# Mutating an antibody Fv against a DUF3310 protein

The starting design is an antibody Fv that has no reliably predicted position on its target, a DUF3310 domain-containing protein from Hyphomicrobiales. All structures and binding effects here come from computation, not experiment.

Target sequence, possibly a single domain: MTHRHIDPKGWTLAKIDDVIGYGGLPAWLELRDAVRSDPNLLPKIRRIASHGTKHGEDIDAYRFWLNIADHLEGEHKAKAAPVGE

Starting design: VH: EVQLVESGGGVVQPGGSLRLSCAASGFTFSDHYMHWVRQAPGKGLEWVSVIRDYIGRTYYADSVKGRFSISRDDSKNSLYLQMNSLRTEDTALYYCAKSEEIDDDDSGGFYFVLDVWGQGTTVTVSS VL: QSVLTQPPSASGTPGQRVTISCSGSSSKIGDDYVNWYQQLPGTAPKLLIYSNNKRPSGVPDRFSGSKSGTSASLAISGLQSEDEADYYCAADNYNFKWVFGGGTKLTVL

Computed backbone of the complex, before any changes:
Amino acid sequence: MTHRHIDPKGWTLAKIDDVIGYGGLPAWLELRDAVRSDPNLLPKIRRIASHGTKHGEDIDAYRFWLNIADHLEGEHKAKAAPVGE
Amino acid sequence: EVQLVESGGGVVQPGGSLRLSCAASGFTFSDHYMHWVRQAPGKGLEWVSVIRDYIGRTYYADSVKGRFSISRDDSKNSLYLQMNSLRTEDTALYYCAKSEEIDDDDSGGFYFVLDVWGQGTTVTVSS
Amino acid sequence: QSVLTQPPSASGTPGQRVTISCSGSSSKIGDDYVNWYQQLPGTAPKLLIYSNNKRPSGVPDRFSGSKSGTSASLAISGLQSEDEADYYCAADNYNFKWVFGGGTKLTVL
């Protein structure tokens, strides 16, 4: 499977689903980095991953990305929190 | 102006092959999923196939799986349908259709619509 | 056979309100968005309603859609002769596979 660079402003729901359900590790890391730069992608990822656990061909990939989304949300909140969080 | 123009239809015997083309213009072709939808004479719409824009994964209706192959060439803004092992029930008008992603903030949902269709190309499978 | 069920025909006279139903399982209609396509005689289908009840630009406000439970409905108020067409409901697909209803032929008497 050939990995393609995706313009950060071009993270459509379809492209995210392609990455999660059918992408390899390089595509997964690109999406992770995109979320670190723009946490507003997290709601899209959660919707796609939740949908994919019901309807996807690789259910484990979608379940894993629900956990990744939780992890990335925690990272973001820790960076924004006052000292001691 | 978004336009989709299908070509390559014709008359073929059962067991034969045809290759349909769809020329796209007026939008960034590589950003969109592309579909084939067919309509047998006097019948309703039947979705045939989709090809994705990022990874290029393909999906097919059960009625054509294993016989039809969808492909795209983003450098030529072109969509293709290779039809093999044709049957009389494949006789139809074949439409090319463009997907549009809908991000519905009100419901929090997302989905796709087929917002632009071509005029179709006719495939007739008969002896 | 279609997973989404529509009546094969509907009719009305000019000025009337007509509704066209679309029914499916709770997993198809209840979980998914319904959209409607209009196909005028001899032409390609055109998107008429999206997101259950929204109109694309250029579609008159006399066309409206609704969804309740496992059923969706297209309503046409102020029926006009140019509304004579085939109407298809469609649900969002799993893995982007599309499902169309069987279609309803609307006759304006």

HC and LC mark the antibody's heavy and light chains, each numbered sequentially.

## HC E101I/D103I/G109Y

The triple mutation HC E101I/D103I/G109Y is predicted to impair binding. It makes CDR-H3 more hydrophobic and removes two negative charges. Neither design docks reliably, so contacts cannot explain the decline.

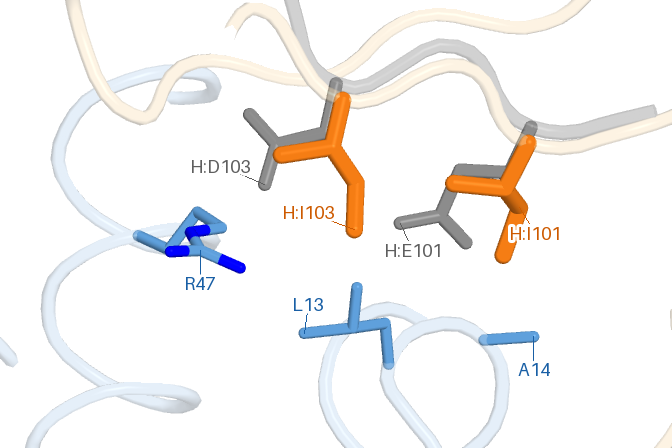
HC E101I/D103I near target L13, A14 and R47, with the old binder overlaid on the new pose, old side chains gray, new ones orange and target residues blue. Each close-up shows one of several predicted models, with close polar atoms joined by dashes; the text goes by what most predictions agree on, which may be fewer bonds.

## HC E101N

HC E101N also scores below the starting design. A shorter, neutral amide replaces the CDR-H3 carboxylate, but the placement remains uncertain and offers no explanation. The starting design stays in place.

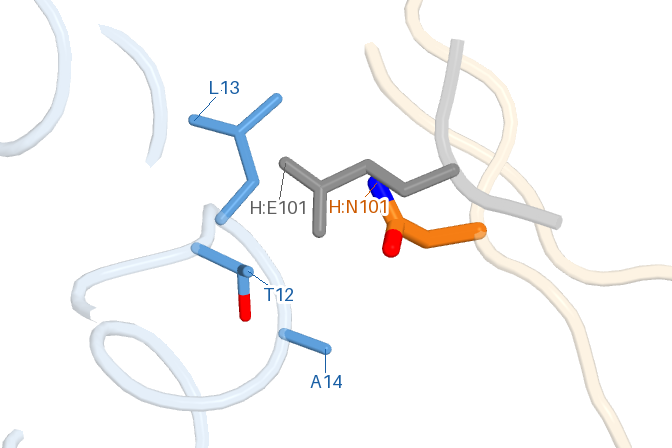
HC E101N with target T12, L13 and A14.

## HC D103P

With HC D103P, the modelled interface improves. The Fv now takes a defined position, with the proline against target L13. Its nonpolar ring suits a leucine neighbor and may also restrict CDR-H3 to a useful shape. This becomes the best design so far.

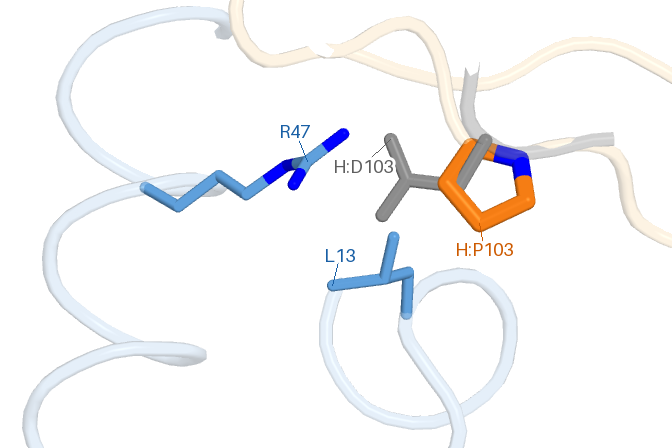
HC D103P with target L13 and R47, the old binder overlaid on the new pose.

## HC G108Y

HC G108Y comes out behind in the prediction and is dropped. The CDR-H3 glycine makes a backbone hydrogen bond to target R47, whereas tyrosine only grazes target R47 and S50. A new hydrogen bond from HC Y33 to the target A14 backbone apparently does not compensate.

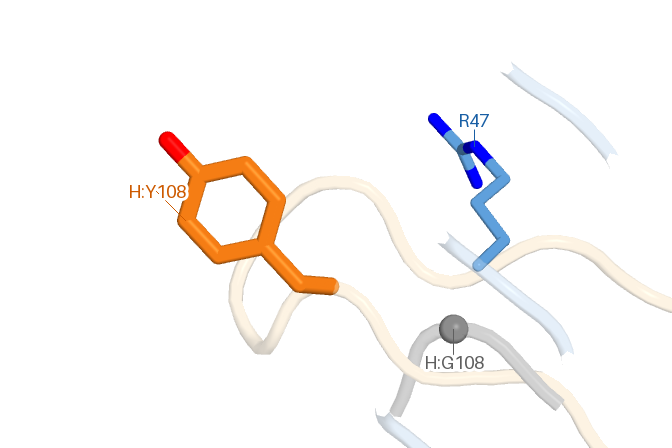
HC G108Y beside target R47.

## HC R52E

HC R52E scores far below the best design so far. In CDR-H2, the arginine forms salt bridges with target D17 and D18 and rests against D18 and Y22. Glutamate would bring negative charge to this acidic patch, a likely reason the Fv no longer docks reliably. Arginine stays.

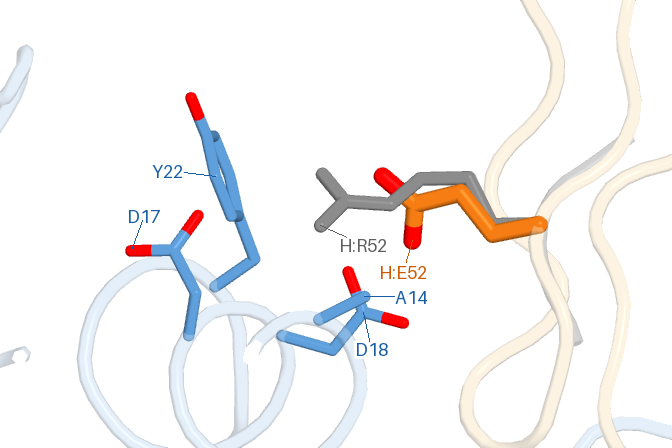
HC R52E overlaid on the earlier pose, with target A14, D17, D18 and Y22.

## HC F110Y

HC F110Y is predicted to improve binding and is carried forward. Both CDR-H3 rings nestle against target L13, A14, D17 and I48, but tyrosine's hydroxyl adds a hydrogen bond to D17. Serving both the nonpolar patch and its acidic edge seems to outweigh a lost contact between HC R52 and target Y22.

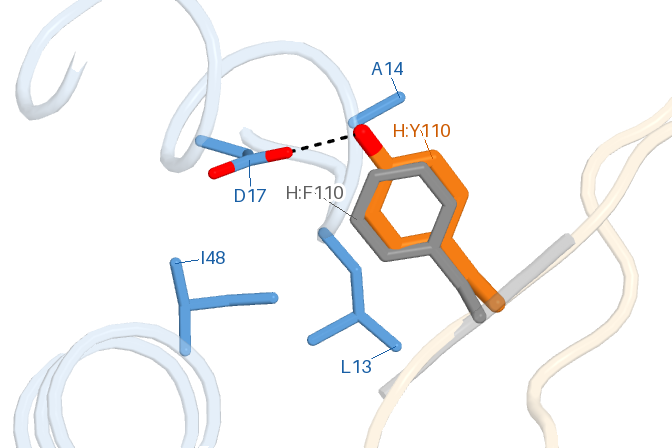
HC F110Y among target L13, A14, D17 and I48.

## HC G108P/Y110N

HC G108P/Y110N underperforms badly in silico and is discarded. The original residues supply a backbone hydrogen bond to target R47 and the ring against target L13, A14, D17 and I48. Proline constrains the backbone and asparagine covers less surface, so either could explain why the placement becomes uncertain.

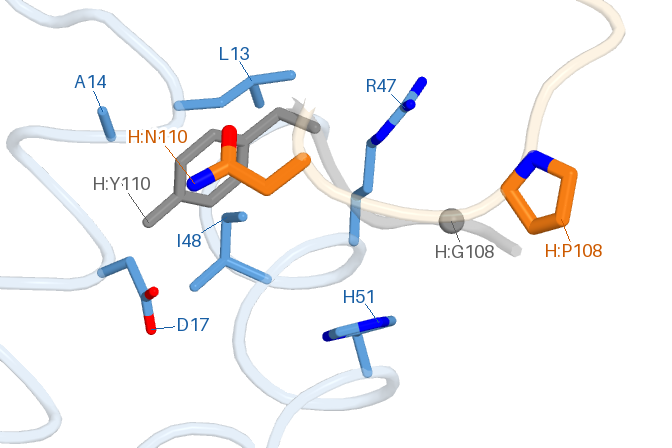
HC G108P/Y110N overlaid on the earlier pose, with target L13, A14, D17, R47, I48 and H51.

## HC D53N

HC D53N leaves predicted binding essentially unchanged and is not kept. The CDR-H2 aspartate has no consistent partner, and asparagine merely brushes target D18. Nearby, HC Y54 loses contact with target R4, and HC I55 with target Y22. The charge seems to matter little in this design.

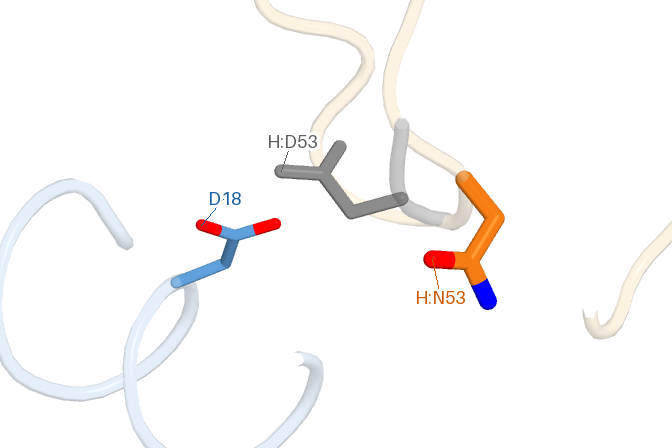
HC D53N beside target D18.

## HC D104S/Y110G and LC F96I

The modelled interface deteriorates sharply with HC D104S/Y110G and LC F96I, and none is retained. Beforehand, HC D104 bonds through its backbone to target R47, HC Y110 covers the patch around target L13, and LC F96 in CDR-L3 skims target Y22. Afterward, no dependable pose emerges. Removing the tyrosine ring is a plausible cause, though this design cannot isolate it.

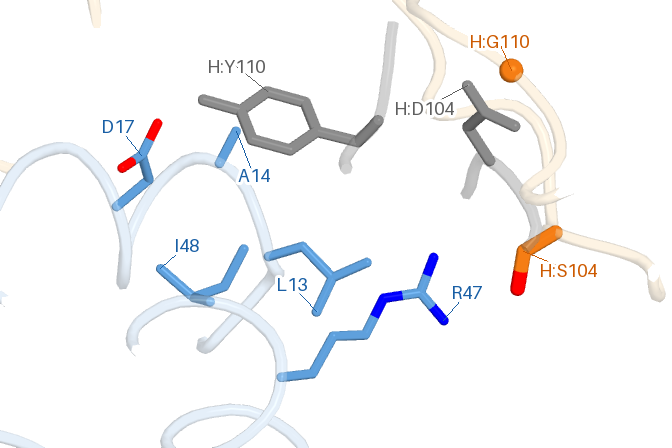
HC D104S/Y110G overlaid on the earlier pose, with target L13, A14, D17, R47 and I48.

## HC G109E

HC G109E falls far behind in the prediction. The CDR-H3 glycine hydrogen-bonds through its backbone to target R47, and with glutamate the docking becomes unreliable. Although an acid might seem to suit arginine, the loop may need glycine's small size or unusual backbone angles. Glycine stays.

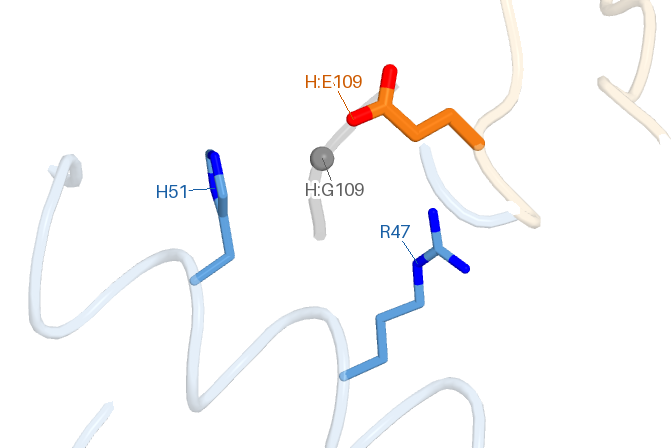
HC G109E overlaid on the earlier pose, with target R47 and H51.

## HC R52N

HC R52N is predicted to impair binding severely and is set aside. The arginine now lies against target D18 and forms a salt bridge with it, while the asparagine design has no settled placement. Since a neutral residue fares badly too, the position probably needs arginine's positive charge or reach.

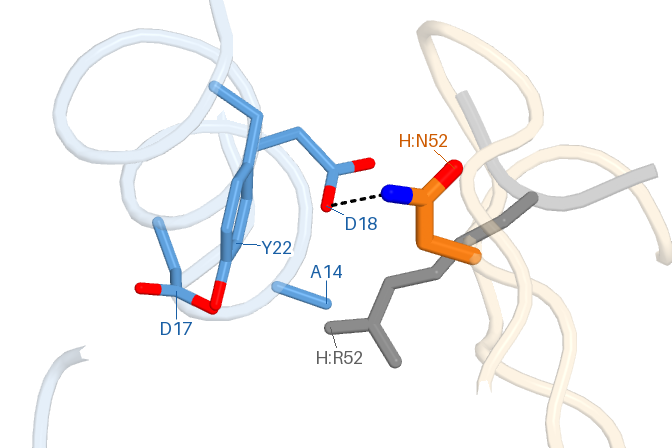
HC R52N with target A14, D17, D18 and Y22.

## HC Y110V

HC Y110V scores far below the best design so far, so tyrosine remains. Valine is hydrophobic, but it is probably too short to span target L13, A14 and I48, and it cannot replace the hydrogen bond to target D17. This mutation alone is enough to unsettle the predicted docking.

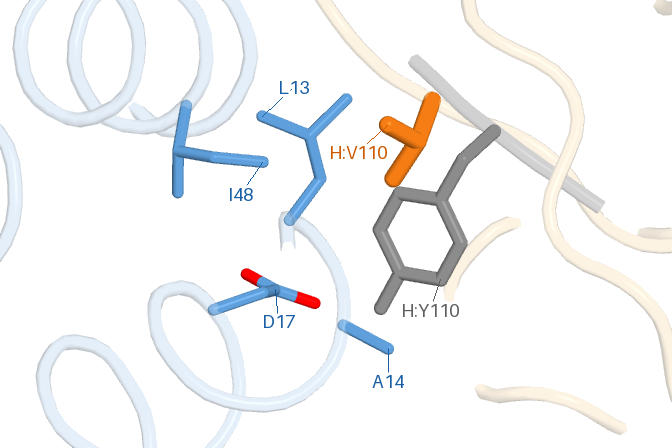
HC Y110V with target L13, A14, D17 and I48.

## HC H32Y/R57L

HC H32Y/R57L comes out ahead in the prediction and becomes the best design so far. In CDR-H1, the histidine's faint contact with target K15 disappears. In CDR-H2, leucine gives up arginine's salt bridge to target D18 but lies against both D18 and Y22. HC Y54 also loses contact with target R4. These contacts do not clearly explain the gain, and neither mutation can be credited alone.

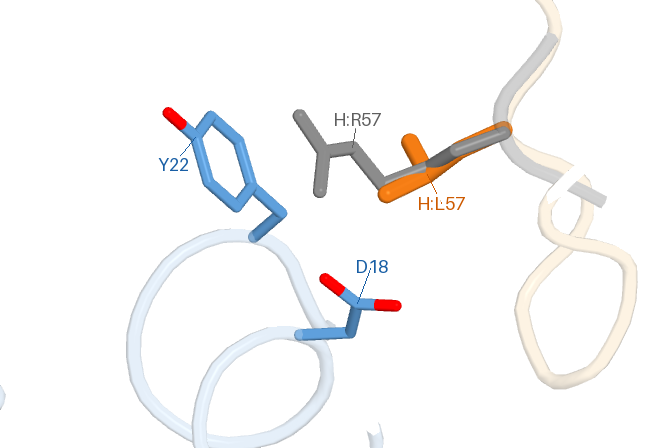
HC R57L beside target D18 and Y22.

## HC Y33V

HC Y33V scores about level with the best design so far and is not adopted. Valine loses the CDR-H1 tyrosine's contact with target A14 and its hydrogen bond to target D18. Meanwhile, HC D53 and Y54 settle against target K15. One like-charge pairing appears, between HC D53 and target D18, as another disappears, between HC D31 and target D7. The changes may roughly cancel.

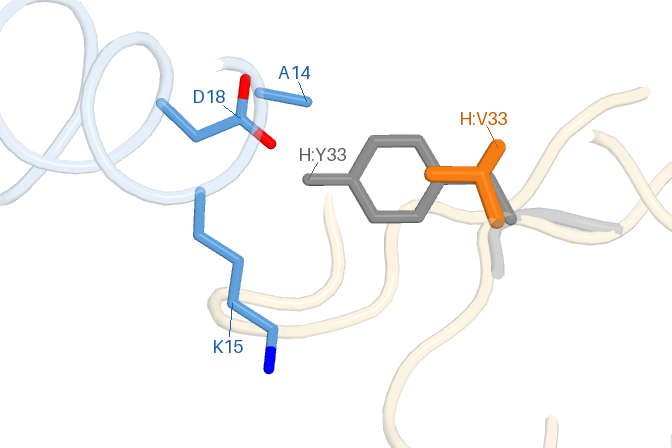
HC Y33V with target A14, K15 and D18.

## HC Y33V/L57R and LC F96S

Together, HC Y33V/L57R and LC F96S outperform the best design so far in silico and are kept. HC V33 again gives up target A14 and D18, while the restored HC R57 regains its salt bridge to D18 and still touches target Y22. LC S96 loses phenylalanine's contact with Y22, and HC I55 also leaves that residue.

Elsewhere, HC R52 gains contact with target D18, HC D53 forms a salt bridge with target K15, and HC Y54 leans on K15. Better charge pairing may explain the gain, but no single mutation is shown to cause it.

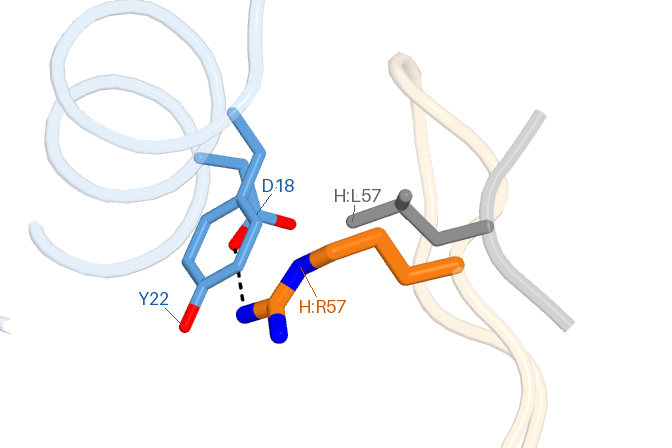
HC L57R beside target D18 and Y22.

## The final design

The last design is the best overall, carrying HC H32Y/Y33V/D103P/F110Y and LC F96S. Its predicted binding is far better than that of the start, and its interface is modelled with moderate confidence.

Final design: VH: EVQLVESGGGVVQPGGSLRLSCAASGFTFSDYVMHWVRQAPGKGLEWVSVIRDYIGRTYYADSVKGRFSISRDDSKNSLYLQMNSLRTEDTALYYCAKSEEIPDDDSGGYYFVLDVWGQGTTVTVSS VL: QSVLTQPPSASGTPGQRVTISCSGSSSKIGDDYVNWYQQLPGTAPKLLIYSNNKRPSGVPDRFSGSKSGTSASLAISGLQSEDEADYYCAADNYNSKWVFGGGTKLTVL

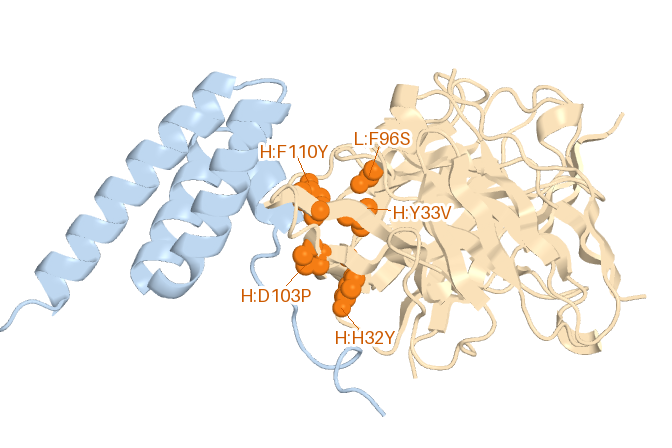
The final complex, with the target pale blue, the binder pale orange and side chains that differ from the start as orange spheres.

## What this target wants

The predictions favor nonpolar cover for the helical patch at target L13, A14 and I48. This means an aromatic ring at HC 110, preferably tyrosine to bond with target D17, and proline at HC 103. HC F112 adds contact with target A14, and HC E101 hydrogen-bonds to the backbone of target L13 and A14.

At target R47, they favor keeping HC G108 and G109, whose backbones bond to it alongside that of HC D104. HC D105 adds a salt bridge.

Target D18 is best met by arginine at HC 52. HC R57 also pairs with it, although leucine is tolerated there. Target K15 pairs with the acidic HC D31 and D53, though HC D53N is neutral in an earlier design. HC Y54, HC I55 and LC Y94 add contacts with target W11, V19 and H51, respectively, but their importance is untested.

The predictions argue against glutamate or asparagine at HC 52, small side chains at HC 110, bulky replacements for the glycines at HC 108 and 109, and replacing HC E101.